Fitting an antibody to a YgjP-like metallopeptidase domain

The site on this YgjP-like metallopeptidase domain-containing protein mixes charged side chains with exposed greasy ones. Glutamates, aspartates and lysines lie among tryptophan, leucine and isoleucines, so a binder faces the problem of covering nonpolar surface while paying for the water it strips from nearby charges.

The target sequence: MITTEEFKKEVWRLAYKVGVEPKEIHIRKMKNKWASCSAKGRLTFDSSILSESTETRFEIIIHELLHLKYPNHGKMFKRLLDAYLRNEIDIMMK

The starting antibody Fv: VH: EVQLVQSGAEVKKPGSSVKVSCKASGGSFNKDYISWVRQAPGQGLEWMGVISPFFGSTNYAQKFQGRVTITADESTSTAYMELSSLRSEDTAVYYCARSLSVLLTIKYWGQGTLVTVSS VL: NFMLTQPHSVSESPGKTVTISCTRSSGSITSSFVQWYQQRPGSAPTTVIYENNKRLSGVPDRFSGSIDSSSNSASLTISGLKTEDEADYYCQSYDLSTKDVVFGGGTKLTVL

Predicted complex (target, then binder):
Amino acid sequence: MITTEEFKKEVWRLAYKVGVEPKEIHIRKMKNKWASCSAKGRLTFDSSILSESTETRFEIIIHELLHLKYPNHGKMFKRLLDAYLRNEIDIMMK
Amino acid sequence: EVQLVQSGAEVKKPGSSVKVSCKASGGSFNKDYISWVRQAPGQGLEWMGVISPFFGSTNYAQKFQGRVTITADESTSTAYMELSSLRSEDTAVYYCARSLSVLLTIKYWGQGTLVTVSS
Amino acid sequence: NFMLTQPHSVSESPGKTVTISCTRSSGSITSSFVQWYQQRPGSAPTTVIYENNKRLSGVPDRFSGSIDSSSNSASLTISGLKTEDEADYYCQSYDLSTKDVVFGGGTKLTVL
């Protein structure tokens, strides 16, 4: 389990790698989804993410960060998610 | 506790399709990774593919690409695997399985569905 | 793209210890996690070890998992063997580059 502060640092670290700048990062209880991204650049994450595995957090964070830049690029979005996520998992497994 | 309950056994003719269902309970289905794994009689485990409803993504094993379709219905917490152009070598027990993460660490298994392909 | 190779069968007496190997053919065994599944005859598989060496809740502590980087392999070790441990055991890992789940061929454990 990580703290809210550690999680937000993780979001900013990945935002730098992806090349995006979220306007706001919020953590609150969400029943049926991990996260959401508003049109204005607000990222909201379900509070249960703090208890999830590191690779689960990576996937969710990178997914939401990419929505800041690629809202309608299904194939491009997926390929970029795969590339960024694979890089982070490779580093984690070292 | 998490349970995966699959549809009943089926007997199919060569060239037809089969669609197996897997109803999940005891969790948040949208957040799950649901894999399909099959096992021919006397043989080992063979992964077919995975769906992640939250990410809206599917990935299929290369062997099944073009023949398998995995879908999910969030309103019923049910995943489906459809295998087309059935042949006798597709006779197997088909399992759904719930994974913990994108690294597909399977934690829970369905009871299995026997699909028999014969003429 | 890589294969996981397990012995076809192993046997050992009750009370003894057995080790089942799982060798990765290409790339490093440490590049992803290894899981171990137990399958009794006529039953669905059940997870015993995940993330290399973690036991699923309810699995006895006589089951353990390990990784050996030098031989590029994983191992499942079962100590204090009981007749109820007689089953097929599968290792599994994930190929990050192809996004494929890879299973070992399975090992039949006989408790004599």

Numbering runs sequentially along each chain, without an antibody numbering scheme. Binder residues are marked heavy or light, and all other numbered residues belong to the target. Every structure and binding effect here is computed, not measured in a laboratory.

In the starting model, heavy Phe54 lies against Lys33 and Trp34, heavy CDR3 covers the area around Glu55, and the light chain meets the helix running from Lys78 to Met93. Each step tests a mutation on the parent, meaning the best design so far.

1. The heavy N59D mutation is predicted to compromise affinity severely. Heavy Asn59, in CDR2, only grazes the target's Lys78. An aspartate near a lysine sounds attractive, but the mutant cannot be placed reliably on the target, leaving no contacts to explain the loss. The parent stays.

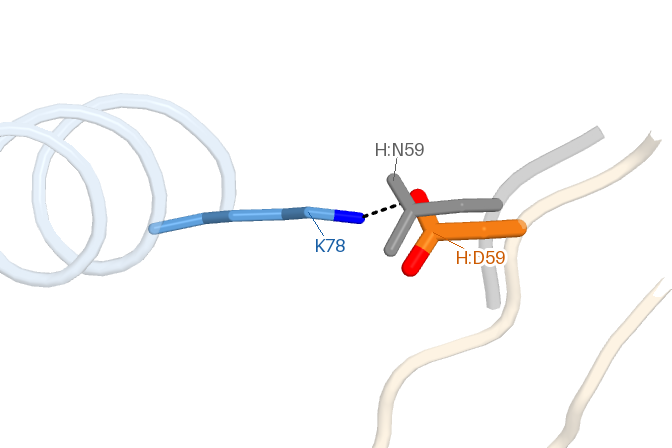
Heavy N59D near Lys78, with the old side chain in gray, the new one in orange and the target in blue. Only one of the repeated predictions is pictured each time, with dashes for its possible hydrogen bonds; the description keeps to bonds found in a majority of the models.

2. As far as predicted binding goes, heavy L100R is highly beneficial. The leucine, in CDR3, merely brushes Thr56. Arginine rests against Trp34, forms a salt bridge with Glu52 and makes a backbone hydrogen bond to Thr56, while heavy Phe54 gains contact with His63. Arginine probably suits this spot because one long side chain can both cover an aromatic ring and pair with an acid. This variant becomes the parent.

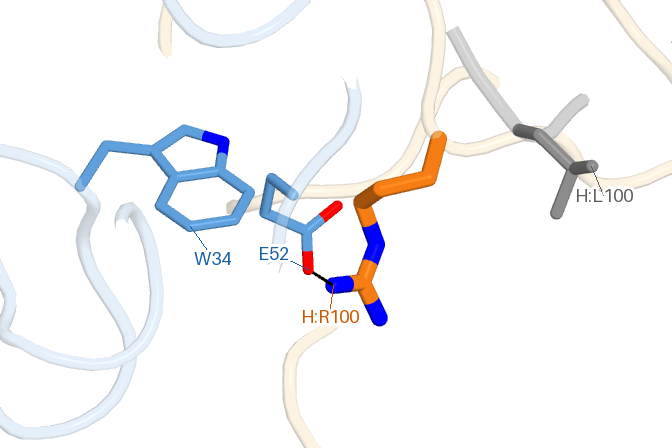
Heavy L100R with the target's Trp34 and Glu52.

3. Were the binder to take on heavy R100Y, the expected result would be a large loss of binding. Tyrosine keeps the backbone bond to Thr56 but gives up Trp34 and Glu52, and heavy Phe54 loses contact with Ala35. With leucine and tyrosine both far behind, bulk alone seems no substitute for reach and positive charge. Arginine stays.

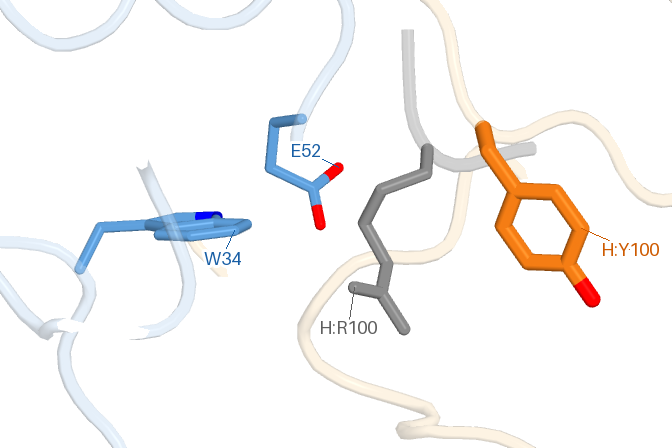
Heavy R100Y with the target's Trp34 and Glu52.

4. The light T30L mutation leaves modelled affinity about where it is. Threonine and leucine alike only skim Met93 from this CDR1 position, so the greasier side chain apparently finds little to bury. The parent is unchanged.

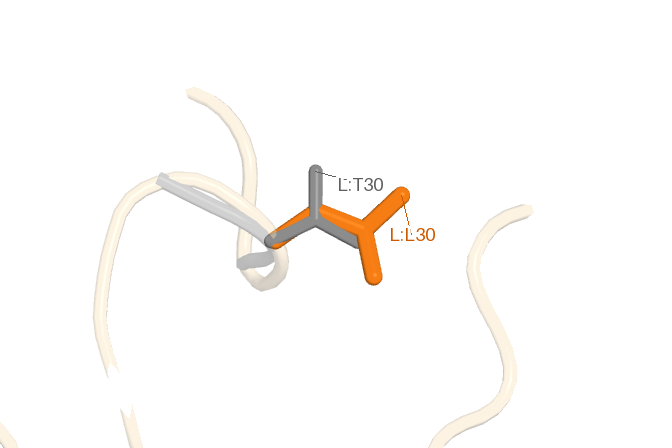
Light T30L, with no target residue close enough to draw.

5. For computed binding, heavy F55Y is detrimental. This CDR2 phenylalanine nestles against Glu59, Ile60 and His63, and tyrosine loses the Ile60 contact. Heavy Phe54 also lets go of Ala35 and His63, and heavy Lys31 of the target's Lys33, although heavy Asn30 gains a hydrogen bond to the Asn32 backbone. The added hydroxyl may be hard to accommodate, unsettling the neighbors. Phenylalanine stays.

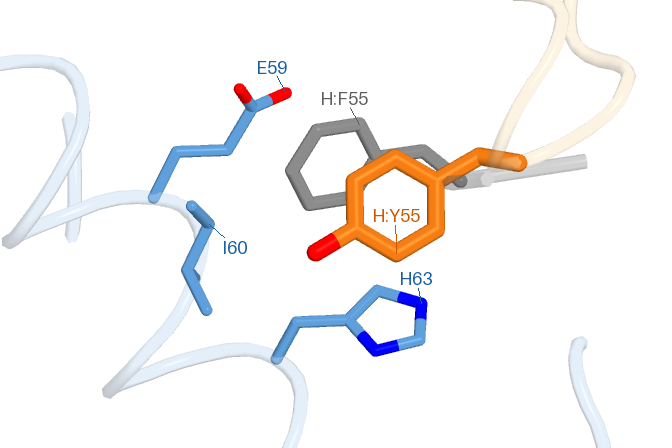
Heavy F55Y with the target's Glu59, Ile60 and His63.

6. Giving the binder light S31N would bring essentially no change in predicted binding. Both serine and asparagine sit at the fringe of the interface in CDR1, scarcely reaching Met93. The mutation is not carried forward.

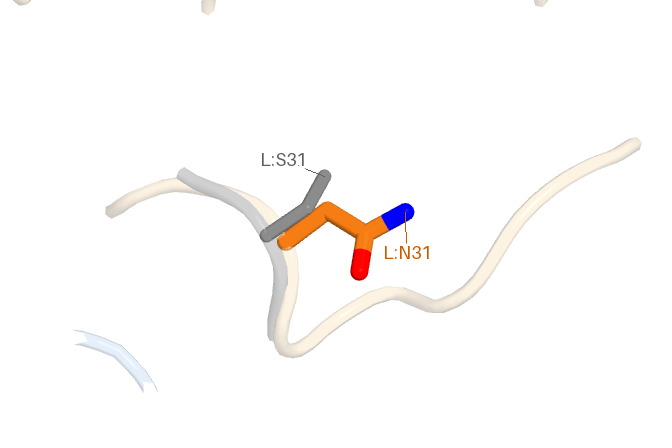
Light S31N, with no target residue near enough to show.

7. The heavy S101Q mutation compromises predicted affinity. The CDR3 serine fits against Glu55 and hydrogen bonds to it, whereas glutamine makes only glancing contact with Ser53, Glu55 and Thr56. Elsewhere, heavy Lys31 gains hydrogen bonds to Met30 and Trp34 and heavy Arg100 adds packing with Glu52, while heavy Asn30 leaves Asn32. Glutamine is probably too long to reproduce the close polar fit, and the parent keeps serine.

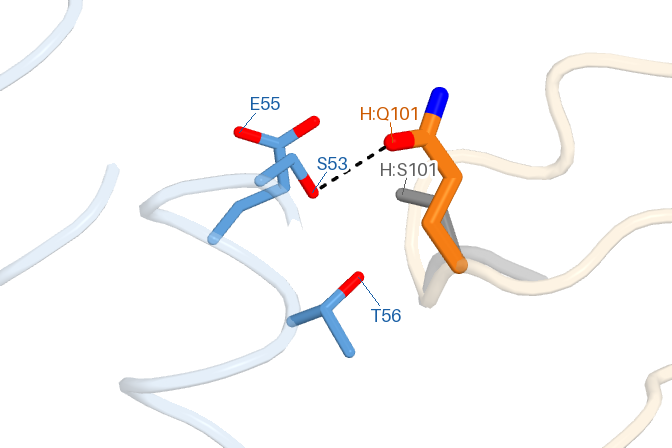
Heavy S101Q with the target's Ser53, Glu55 and Thr56.

8. As far as modelled binding goes, light S32T is neutral. Threonine adds a methyl group to this CDR1 position, but its contact with Met93 is as faint as serine's. The parent stands.

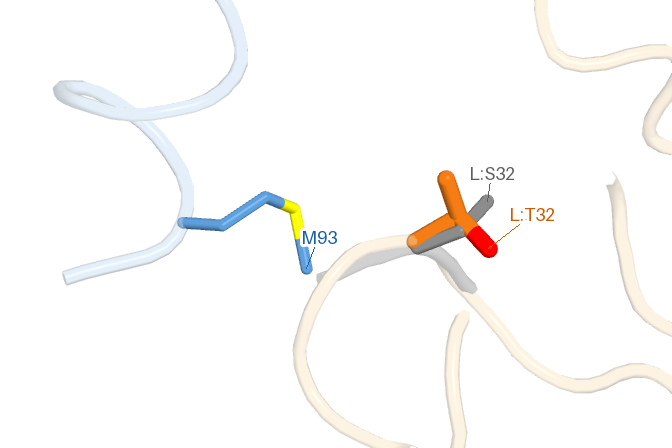
Light S32T beside the target's Met93.

9. Were the binder to adopt light K99T, predicted binding would fall sharply. In the parent, this CDR3 lysine lies against Asp82 and forms a salt bridge with it. Short, uncharged threonine does neither and only grazes Arg86. Light Leu96 picks up a backbone hydrogen bond to Arg86, seemingly poor compensation for the lost charge pair. Lysine stays.

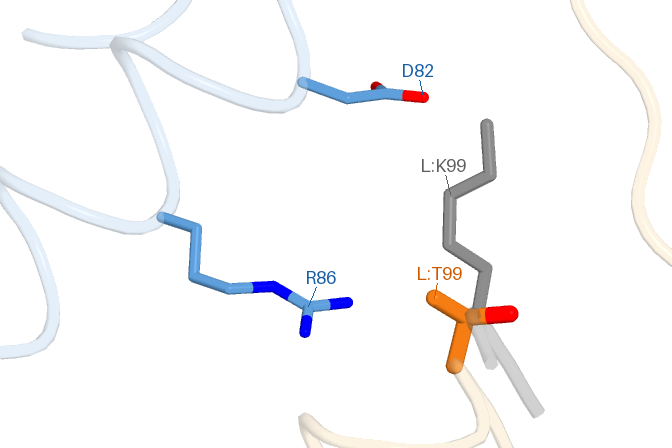
Light K99T with the target's Asp82 and Arg86.

10. The heavy G56D mutation boosts predicted affinity. Glycine has no side chain and hardly reaches His73 from CDR2. Aspartate sits against that histidine and hydrogen bonds to it, and also makes a backbone hydrogen bond to Lys78. A carboxylate is a good acceptor for a histidine ring's hydrogen, which plausibly accounts for the gain. This variant is the new parent.

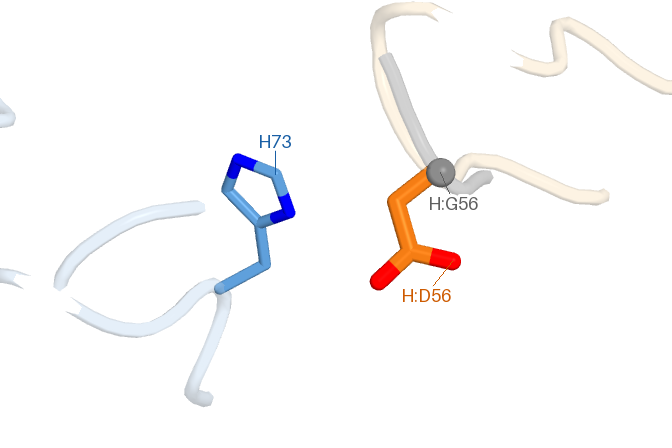
Heavy G56D beside the target's His73.

11. In terms of computed binding, light F33Y is neutral. Either ring at this CDR1 position rests on Met93, and aromatic faces pair well with methionine. The hydroxyl appears to be tolerated without adding anything, so phenylalanine remains.

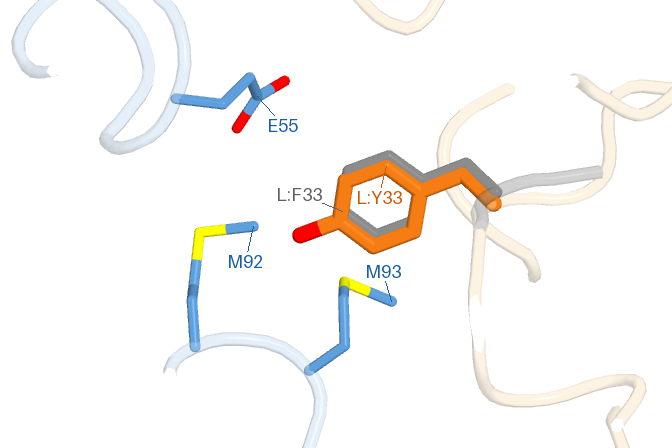
Light F33Y with the target's Glu55, Met92 and Met93.

12. Were the current parent to take on heavy F55Y, the expected result would be a large loss of binding. As in step 5, tyrosine holds Glu59 and His63 but loses Ile60. Heavy Asn30 stops packing against the target's Asn32 and Lys33, and heavy Lys31 also loses the latter. They gain hydrogen bonds to the Asn32 backbone and Ser48, respectively, which apparently cannot replace the close fit. Phenylalanine stays again.

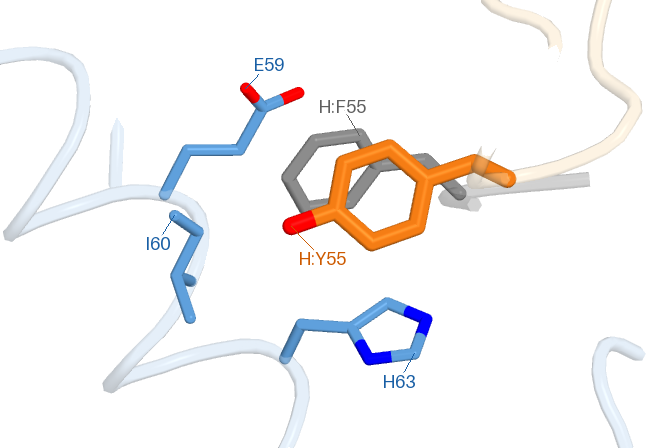
Heavy F55Y alongside the target's Glu59, Ile60 and His63.

13. The heavy Y33K mutation raises modelled affinity. The CDR1 tyrosine hydrogen bonds to Glu59, and lysine turns that contact into a salt bridge. A full positive charge likely suits this acidic stretch better than a hydroxyl does, even though heavy Arg100 loses its backbone bond to Thr56. The mutation joins the parent.

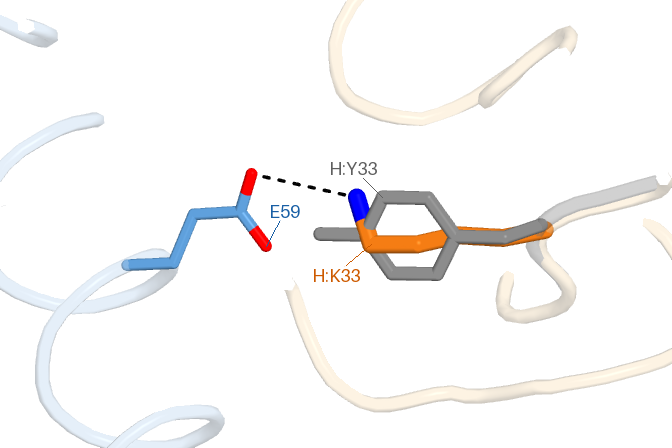
Heavy Y33K beside the target's Glu59.

14. As far as predicted binding goes, heavy V102R is neutral. The CDR3 valine touches Glu55, Glu59 and Leu85. Arginine keeps the last two and adds salt bridges to Glu59 and Asp82. Those acids already pair with heavy Lys33 and light Lys99, so another cation may only offset the lost packing and the cost of shedding water. Valine stays.

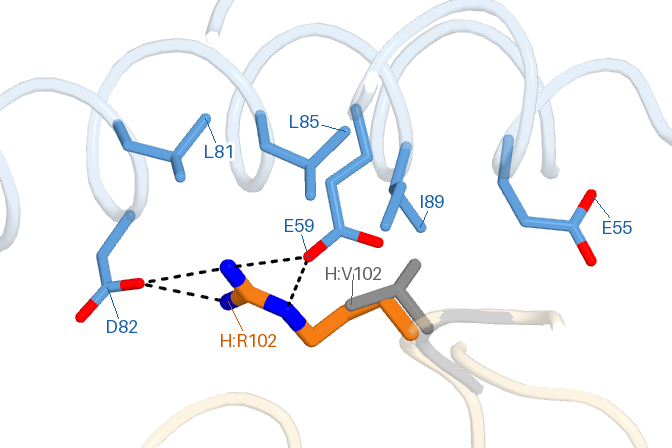
Heavy V102R among the target's Glu55, Glu59, Leu81, Asp82, Leu85 and Ile89.

15. With light S97D, the binder would be expected to bind about as well as before. The CDR3 serine scarcely meets Arg86, while aspartate forms a salt bridge with it. Water competes strongly for exposed charges, which may be why this pair earns so little. The parent is retained.

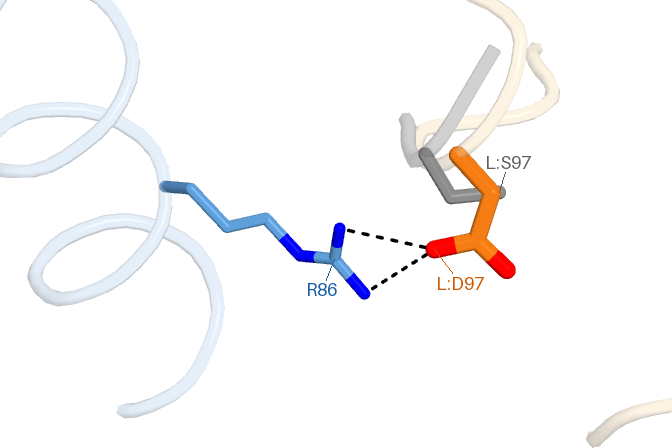
Light S97D beside the target's Arg86.

16. The light L96I mutation spares predicted affinity. Leucine and isoleucine both lean on Arg86 and Ile89 from CDR3, suggesting that this patch accepts either branching pattern. Leucine stays.

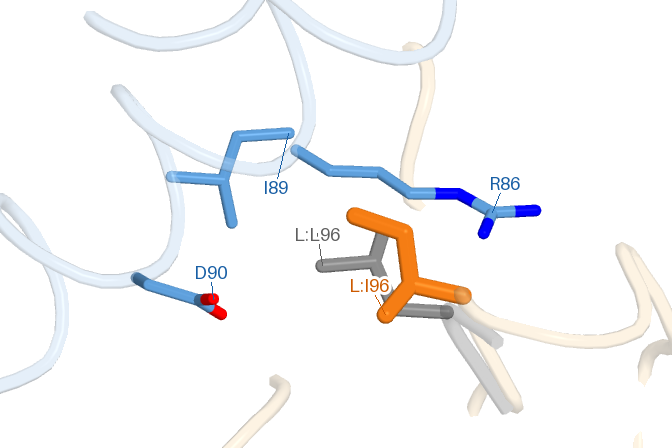
Light L96I with the target's Arg86, Ile89 and Asp90.

17. For modelled binding, light D100Y is neutral. Neither aspartate nor tyrosine makes a lasting contact with the target from this CDR3 position, which probably explains why so large a chemical change passes unnoticed. The parent is unchanged.

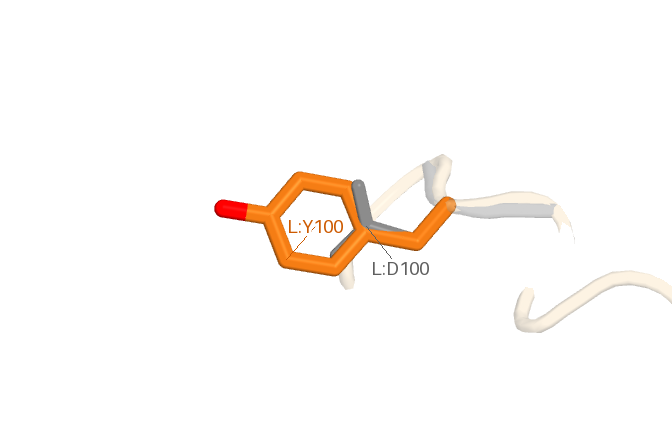
Light D100Y, with no target residue close enough to draw.

The best design overall comes from step 13 and carries heavy L100R, G56D and Y33K, with the light chain unchanged. Its modelled interface is a confident one, and it is predicted to bind far better than the start.

The final sequence: VH: EVQLVQSGAEVKKPGSSVKVSCKASGGSFNKDKISWVRQAPGQGLEWMGVISPFFDSTNYAQKFQGRVTITADESTSTAYMELSSLRSEDTAVYYCARSRSVLLTIKYWGQGTLVTVSS VL: NFMLTQPHSVSESPGKTVTISCTRSSGSITSSFVQWYQQRPGSAPTTVIYENNKRLSGVPDRFSGSIDSSSNSASLTISGLKTEDEADYYCQSYDLSTKDVVFGGGTKLTVL

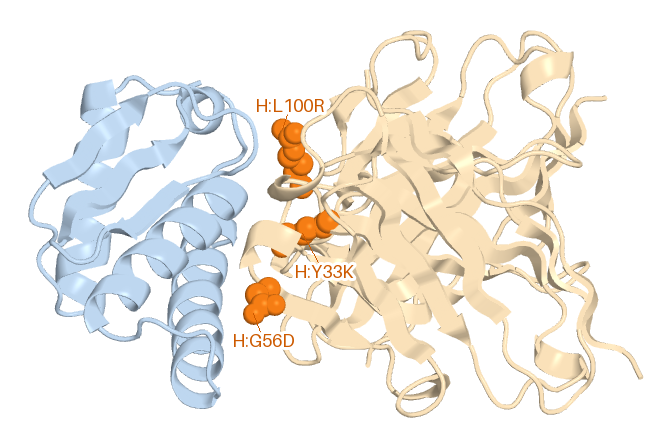
The final complex, with the target in pale blue, the binder in pale orange and side chains that differ from the start as orange spheres.

The predictions favor polar side chains matched to specific partners. These are arginine at heavy 100 for Trp34 and Glu52, lysine at heavy 33 for Glu59, lysine at light 99 for Asp82, aspartate at heavy 56 for His73, and a small serine at heavy 101 for Glu55. Heavy Lys31 also pairs with Asp46, though no step tests it.

Around these, the models favor close nonpolar packing. Heavy 55 does better with phenylalanine against Ile60 and His63, while light 33 accepts phenylalanine or tyrosine on Met93, and light 96 accepts leucine or isoleucine on Ile89. Heavy 102 covers Leu85 as either valine or arginine. Heavy Phe54 and heavy Leu103, both untested, add packing against Trp34 and Ile89, respectively.

The predictions argue against tyrosine at heavy 55, aspartate at heavy 59, glutamine at heavy 101, and giving up the positive charge at heavy 100 or light 99. They offer little reward for changes at the rim near Met93, for a salt bridge to Arg86, or for a second cation on acids that already have a partner.